# Fitting a Minibinder to a Recombinase Catalytic Domain

Let us start with a phenylalanine. It sits on a strand of our target, a resolvase/invertase-type recombinase catalytic domain-containing protein, with backbone available for pairing on either side and a helix nearby. A 69-residue minibinder settles around it.

Target sequence: MDDEVITEQRPVAFPKVFGYLRYAAGGPARHAALVDCLAEYCRQHELTLCGVFTDRQAAMAVHSPAFVGLLDALELPDTYSAVVPALSHLGPKRLVPERMRQIAEKGTRLIVIRSTGMSAPPTRSGHAKPHHHPGGA

Starting binder: MKEVDVYFQLSPELSEEERREIVRYLVRKGYKRYGREGAINIAFDFIDGISDEELKKLEKEIEEEIEKL

Computed backbone of the complex, before any changes:
């Protein structure tokens, strides 16, 4: 007797995203934590993080090499979105609106983790099936 | 630490085929935009959790793509 539908998700590729970071003043440990943040968000939301571009230059112009690389990646036909931990990673405030427009011009979305996860309630289902005490075993 | 134009870390979750497609694409785009310097000034790496063996495979893939240009 089968009371659940077995649905495997392995045939469906999760939507592909590319991350973008500005190199933080906290050095390698902070950078690794930001990469982990992107990877964890993508796992939780069933997105495939393909890779992360890191901009190590002071962003004085819209088209840093790392941002141009991101735009190139967003032109790949399977790319769903860019993802950043916060808008500040798209550059100083003066550059952010134009960089956002160019991302949108590629036909892709922009996920901003801190603004999207801010008010989201936990979707962690507390697994409400608290019945069987297996009796130890 | 080298000065590179593009720093990009690949996810270890990609299949080797997906990785090669992305590497090939970015190398060719860099070449198209900046010539050979754009192709060889992309620094590829992995997000943490990749063995040195996989990193050497990646380096070989990049060299192969550059040789095709």
């Amino acid at each position: 007797m089968d009371d659940e539908v077995i649905t495997e998700q392995r045939p469906v590729a999760f939507p592909k995203v590319f991350g973008y970071l500005r190199y933080a003043a906290g050095g390698p440990a902070r950078h690794a934590a930001l990469v982990d943040c992107l990877a964890e968000y993508c796992r939780q939301h069933e997105l495939t993080l393909c890779g992360v571009f890191t901009d190590r230059q002071a962003a004085m112009a819209v088209h840093s090499p790392a941002f141009v690389g991101l735009l190139d990646a967003l032109e790949l036909p399977d790319t769903y979105s860019a993802v950043v931990p916060a808008l500040s990673h798209l550059g100083p405030k003066r550059l952010v609106p134009e960089r956002m427009r160019q991302i949108a011009e590629k036909g892709t979305r922009l996920i901003v983790i801190r603004s999207t996860g801010m008010s989201a309630p936990p979707t962690r289902s507390g697994h409400a099936k608290p019945h069987h005490h297996p009796g130890g075993a | 630490m080298k000065e590179v134009d593009v720093y990009f870390q690949l996810s270890p979750e990609l299949s080797e085929e997906e990785r090669r497609e992305i590497v090939r694409y970015l190398v060719r785009k860099g070449y198209k935009r900046y010539g050979r310097e754009g192709a060889i000034n992309i620094a590829f790496d992995f997000i943490d959790g990749i063995s040195d063996e996989e990193l050497k495979k990646l380096e070989k893939e990049i060299e192969e793509e550059i040789e095709k240009l």

Every structure and binding outcome here comes from computation rather than experiment.

Our phenylalanine is the target's F53, and the binder's V6, F8 and L26 gather against it. The binder's first strand pairs with the target backbone at V52 and T54, while its first helix presents Y25, K29 and R33 to the target helix carrying D72 and E75. At each step we make one or more swaps in the baseline, the best design so far. Residues belong to the binder unless marked as the target's.

## The first helix

Does Y to F at position 34 make this a better binder? No, the prediction is a worse one. Y34, on the first helix, only grazes target V68, and F34 keeps no lasting contact, although L26 picks up target A73. The swap removes just a hydroxyl, and the contacts do not show why that matters.

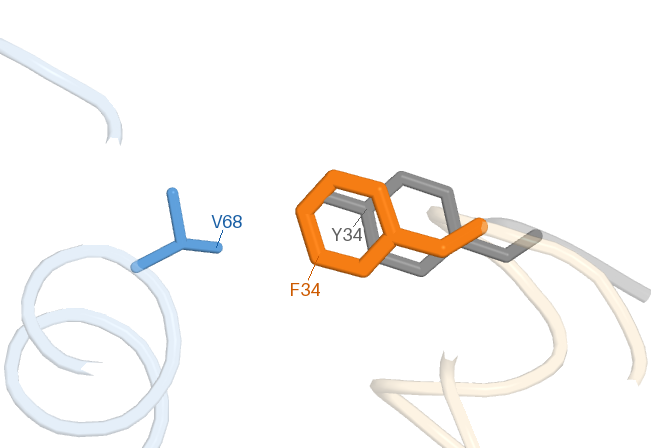
Y to F at position 34 near target V68, with the old side chain gray, the new one orange and target residues blue. Throughout, dashed lines are the polar contacts of just the one model drawn; the description keeps to bonds found in a majority of the models.

Imagine instead L to Q at position 26: how would the affinity compare? It is predicted to be lower than the baseline's. L26 reaches from the helix to rest on target F53, whereas glutamine gives that up and hydrogen-bonds to the backbone of target G69. A polar bond apparently fails to repay the loss of hydrophobic packing against the ring.

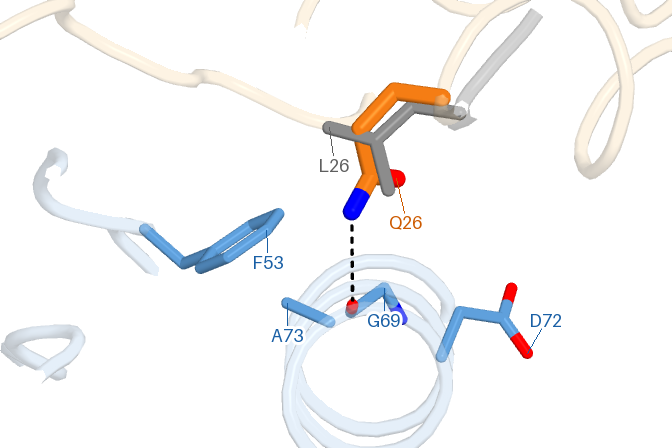
L to Q at position 26, among target F53, G69, D72 and A73.

Which way does affinity move with V to I at position 27? Upward, in the model. Neither side chain holds a contact with the target, though D5 gains a salt bridge to target R56. The extra carbon may adjust packing within the binder, but that is a guess. I27 joins the baseline.

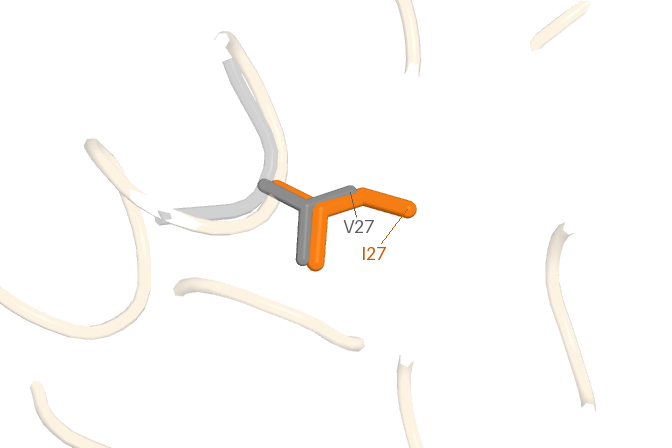
V to I at position 27, with no target residue near enough to draw.

## The paired strand and its neighbours

Take Y to L at position 7, F to I at position 8 and Q to E at position 9: do they strengthen or weaken binding? They are predicted to weaken it greatly. The strand keeps its backbone pairing, and E9 adds a hydrogen bond to target H31, but position 8 loses target V52 and I47 slips off target V35. This step alone cannot divide the blame.

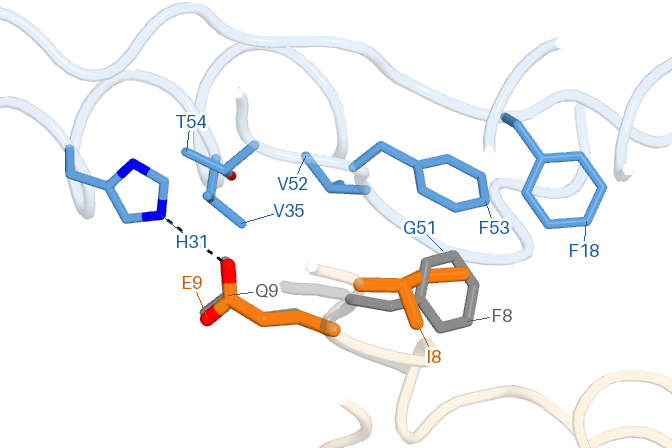
F to I at position 8 and Q to E at position 9, with target F18, H31, V52 and F53.

What is the effect of D to W at position 5, F to V at position 8 and K to H at position 29? Very unfavourable: computed binding suffers badly. Where F8 spans target F18, G51, V52 and F53, valine reaches only F53. The salt bridges from D5 to target R56 and from K29 to target E75 also vanish. Lost packing and lost charge pairing could both contribute.

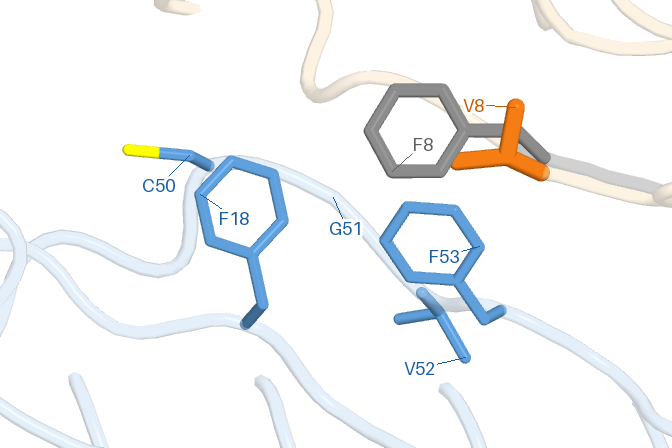
F to V at position 8, facing target F18 and the target strand from C50 to F53.

Does F to I at position 8, on its own, disrupt association? Yes, severely, according to the prediction. Isoleucine still meets target F18, G51 and F53 but misses V52, and D5 loses its bridge to target R56. In this baseline, a broad, flat ring seems to cover the patch around the target's glycine better than a short, branched chain.

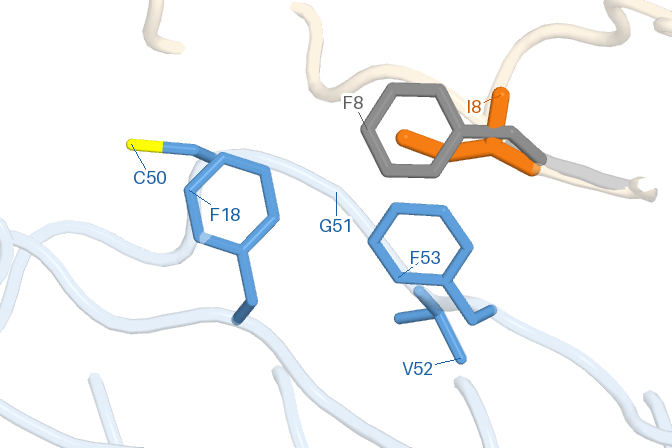
F to I at position 8, beside target F18, G51, V52 and F53.

Do we get a better binder from V to I at position 6, L to F at position 10 and E to Y at position 13? No, a far worse one is predicted. Position 6 keeps target P65 but trades target F53 for A66. Position 10 merely brushes the target either way, and Y13 forfeits the salt bridge that E13 makes with target R43. None of these swaps is tested separately.

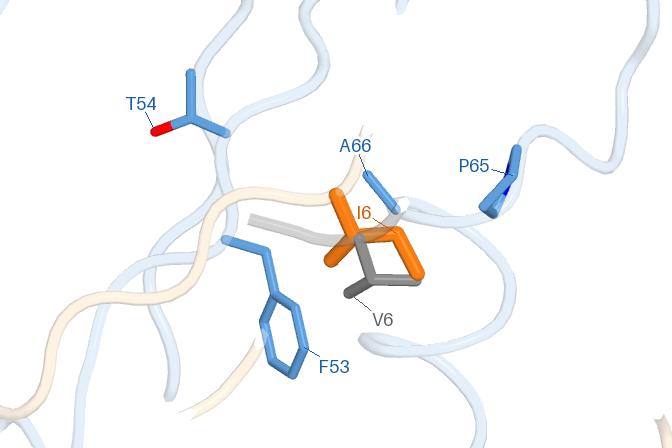
V to I at position 6, with target F53, T54, P65 and A66.

Suppose the only difference is Y to L at position 7: how does affinity compare with the baseline? Modelled affinity is much lower. The backbone bond to target T54 survives, but leucine drops the tyrosine's packing against target R56, and the D5 salt bridge goes too. V6 also leaves target F53. Aromatic rings often lie against arginine, so the tyrosine may help steady this end of the strand.

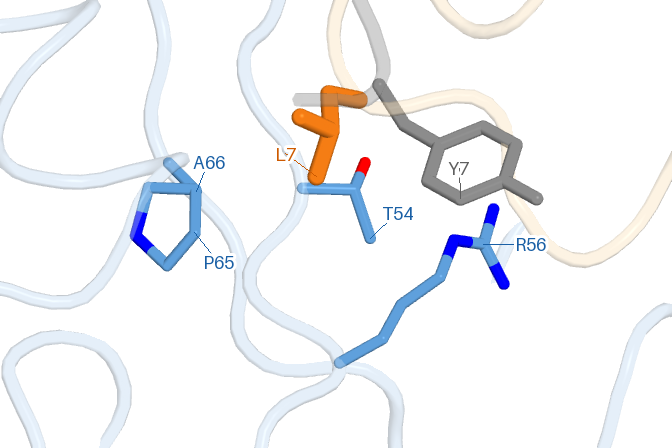
Y to L at position 7, near target T54, R56, P65 and A66.

## The loop beside the strand

In which direction does I to Q at position 47 send affinity? Sharply downward, as computed. I47 leans from a loop onto target V35, while glutamine finds no steady partner. With no other contact changing, the likely cause is the loss of a small hydrophobic anchor.

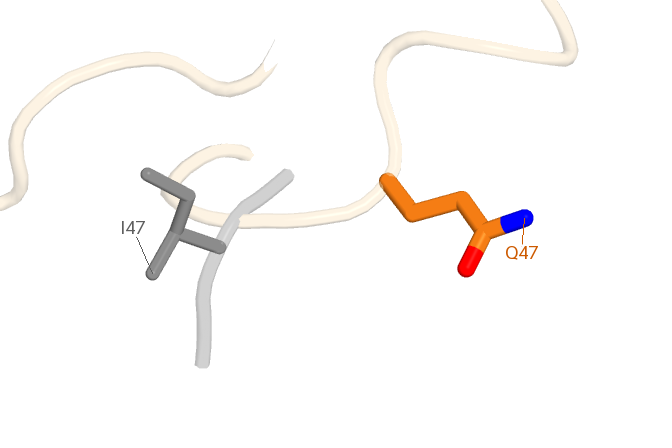
I to Q at position 47, with the old binder overlaid on the new pose and no target residue close enough to draw.

Is binding stronger or weaker with Y to L at position 7, I to Q at position 47 and E to K at position 67? It is predicted to be far weaker. Position 7 shifts its packing from target R56 to T54, and the D5 bridge breaks. Q47 does touch target V35 this time, while position 67, on the third helix, stays out of contact. The first two swaps each hurt alone, so we learn little about the charge reversal.

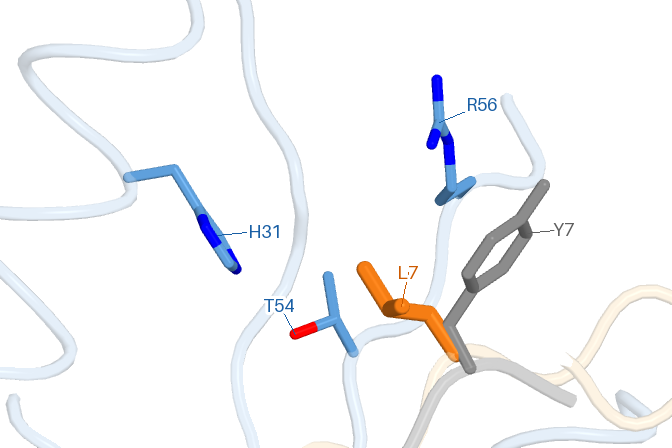
Y to L at position 7, with target H31, T54 and R56.

## The hydrophobic centre and its rim

How would you characterise L to I at position 14, L to F at position 26 and K to R at position 29? Neutral: predicted binding is about the same, and the baseline stays. Position 14 remains on target C50. F26 keeps target F53 and adds F18, D72 and A73, while R29 bridges to target D72 as well as E75. More contacts, you see, need not mean a better design.

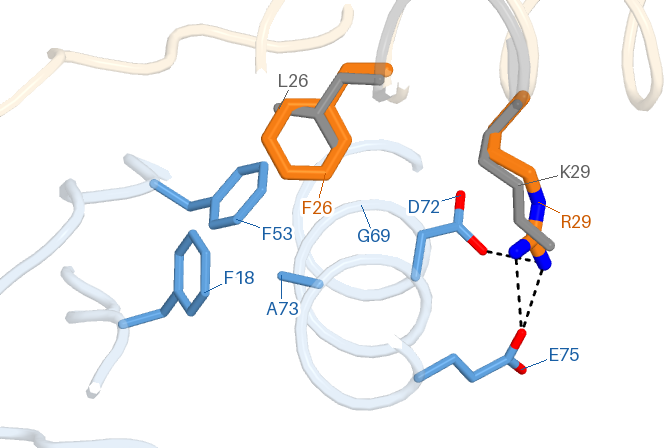
L to F at position 26 and K to R at position 29, among target F18, F53, D72, A73 and E75.

Is association disrupted by Y to L at position 7, Q to E at position 9 and I to M at position 47? Yes, heavily, in the model. E9 again bonds to target H31, but positions 5 and 7 let go of target R56, and methionine fails to hold target V35. Since L7 alone is very costly, we cannot judge its companions separately.

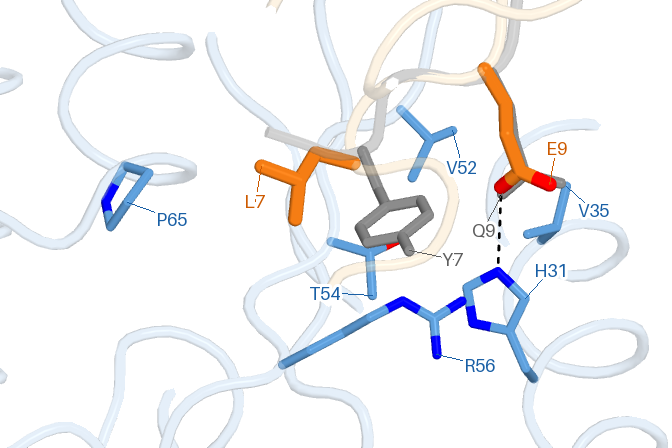
Q to E at position 9 and Y to L at position 7, with target H31, V52, T54 and R56.

Does L to W at position 26 improve the binder? No, it is predicted to be far worse. Leucine sits against target F53, but with tryptophan no reliable bound arrangement emerges, so we have no new contacts to read. The double ring is plausibly too bulky for this space.

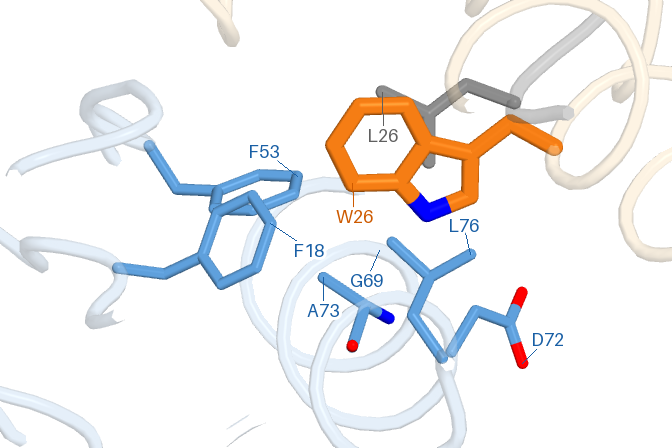
L to W at position 26, with target F18, F53, G69, D72, A73 and L76.

Picture V to I at position 4, E to I at position 13 and L to F at position 14: where would affinity stand? Far below the baseline's, by prediction. The original loop residues meet target P65, R43 and C50, respectively. The variant cannot be placed on the target with confidence, so the cause remains open.

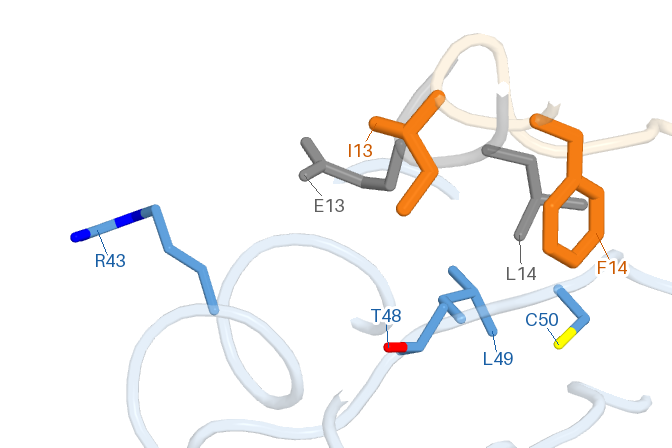
L to F at position 14 and E to I at position 13, near target R43, T48, L49 and C50.

Where does affinity go with F to I at position 8, S to Y at position 11 and L to Y at position 26? Steeply downward, in the computation. I8 misses target V52, and Y11 exchanges serine's hydrogen bond to the backbone of target L49 for packing on target L49 and V52. Y26 keeps target F53 and bonds to the target backbone at G69 and A73, while D5, I22 and I47 lose contacts. I8 could account for the fall without help from either tyrosine.

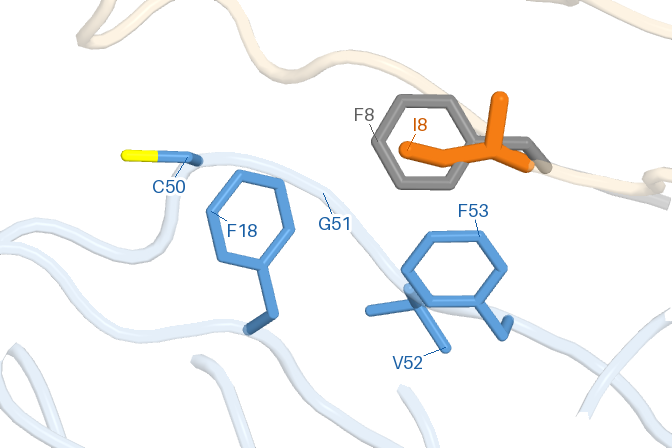
F to I at position 8, against target F18, C50, G51, V52 and F53.

Do Y to L at position 7, F to I at position 8 and G to F at position 30 strengthen or weaken binding? They are predicted to strengthen it, and all three enter the baseline. L7 packs against target T54 instead of R56, and I8 retains only target F53. But where glycine offers no contact, F30 extends from the helix onto target P65 and G69, and V6 gains target A66.

Each strand swap is damaging alone, so it is tempting to infer that the new ring compensates, or lets smaller strand residues fit differently. We never see F30 by itself, however, so the gain belongs to the combination.

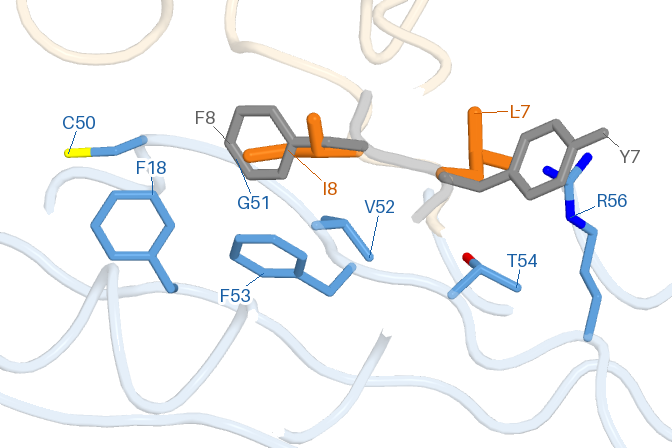
F to I at position 8 and Y to L at position 7, with target F18, F53, T54 and R56.

What does L's arrival in the helix do, with I to L at position 22? It is unfavourable: predicted binding falls below the new baseline. Both isomers touch target F18. Elsewhere S11 regains the bond to target L49 that it lost in the previous step, but V6 leaves target F53 and I47 leaves target V52. Moving the branch point may nudge the whole binder.

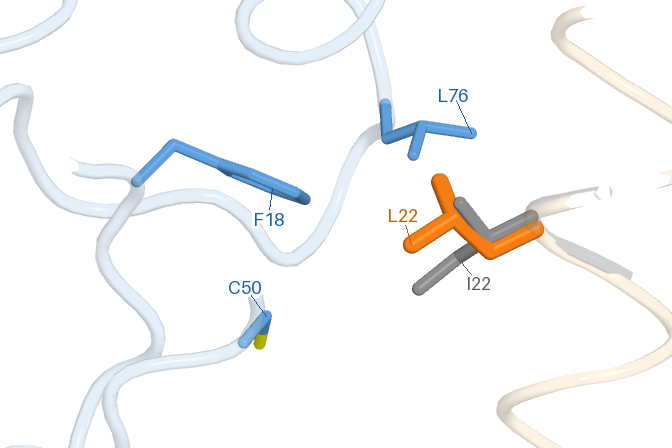
I to L at position 22, beside target F18, C50 and L76.

Does Q to E at position 9 disrupt association? Yes, the modelled association is weaker. The backbone bond to target V52 persists, E9 adds a hydrogen bond to target H31, and S11 recovers its bond to target L49. These gains do not explain the decline, though a charge at an interface can be costly to strip of water.

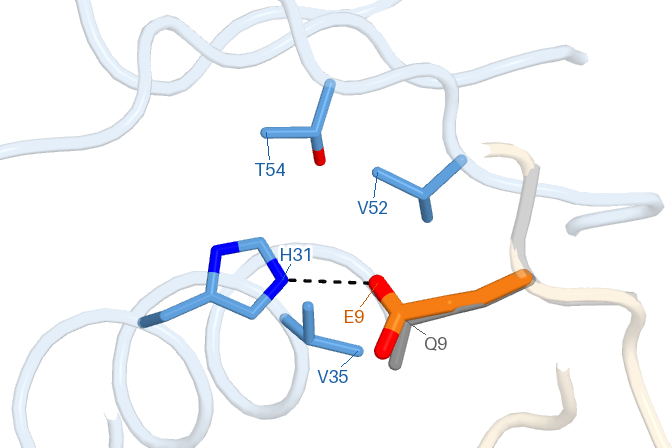
Q to E at position 9, with target H31, V35, V52 and T54.

## The whole interface

The best design carries Y to L at position 7, F to I at position 8, V to I at position 27 and G to F at position 30. It is predicted to bind far better than the start, with a confidently modelled interface.

Final binder: MKEVDVLIQLSPELSEEERREIVRYLIRKFYKRYGREGAINIAFDFIDGISDEELKKLEKEIEEEIEKL

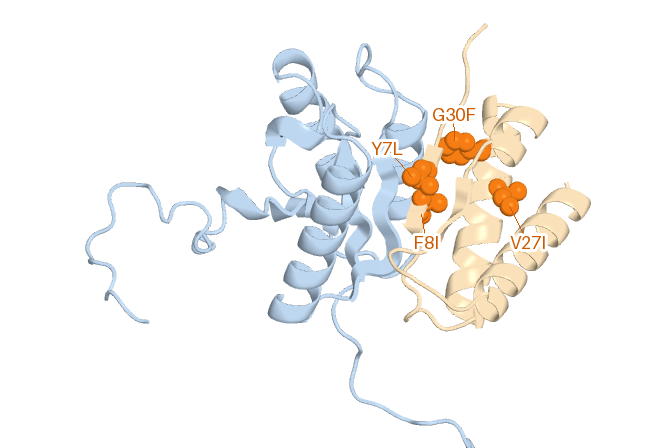
The final complex, with the target pale blue, the binder pale orange and side chains that differ from the start as orange spheres.

So what does this target want? The predictions favour a binder whose backbone at positions 7, 9 and 11 pairs with target T54, V52 and C50, and whose hydrophobic side chains at 6, 8 and 26 surround target F53. They prefer isoleucine at 22 against target F18, at 47 against target V35, and at 27 despite its lack of contact. Around the rim, the best design keeps complementary charges: D5 with target R56, E18 with target K16, K29 with target E75 and R33 with target D72.

At positions 7 and 8, context matters. The predictions favour the aromatic rings, except when leucine and isoleucine arrive together with F30 over target P65 and G69. They count against glutamine at 26 or 47, tryptophan at 26, glutamate at 9 and removal of the hydroxyl at 34. Above all, they favour hydrophobic side chains that fit together as a set, and an added hydrogen bond is no guarantee of improvement.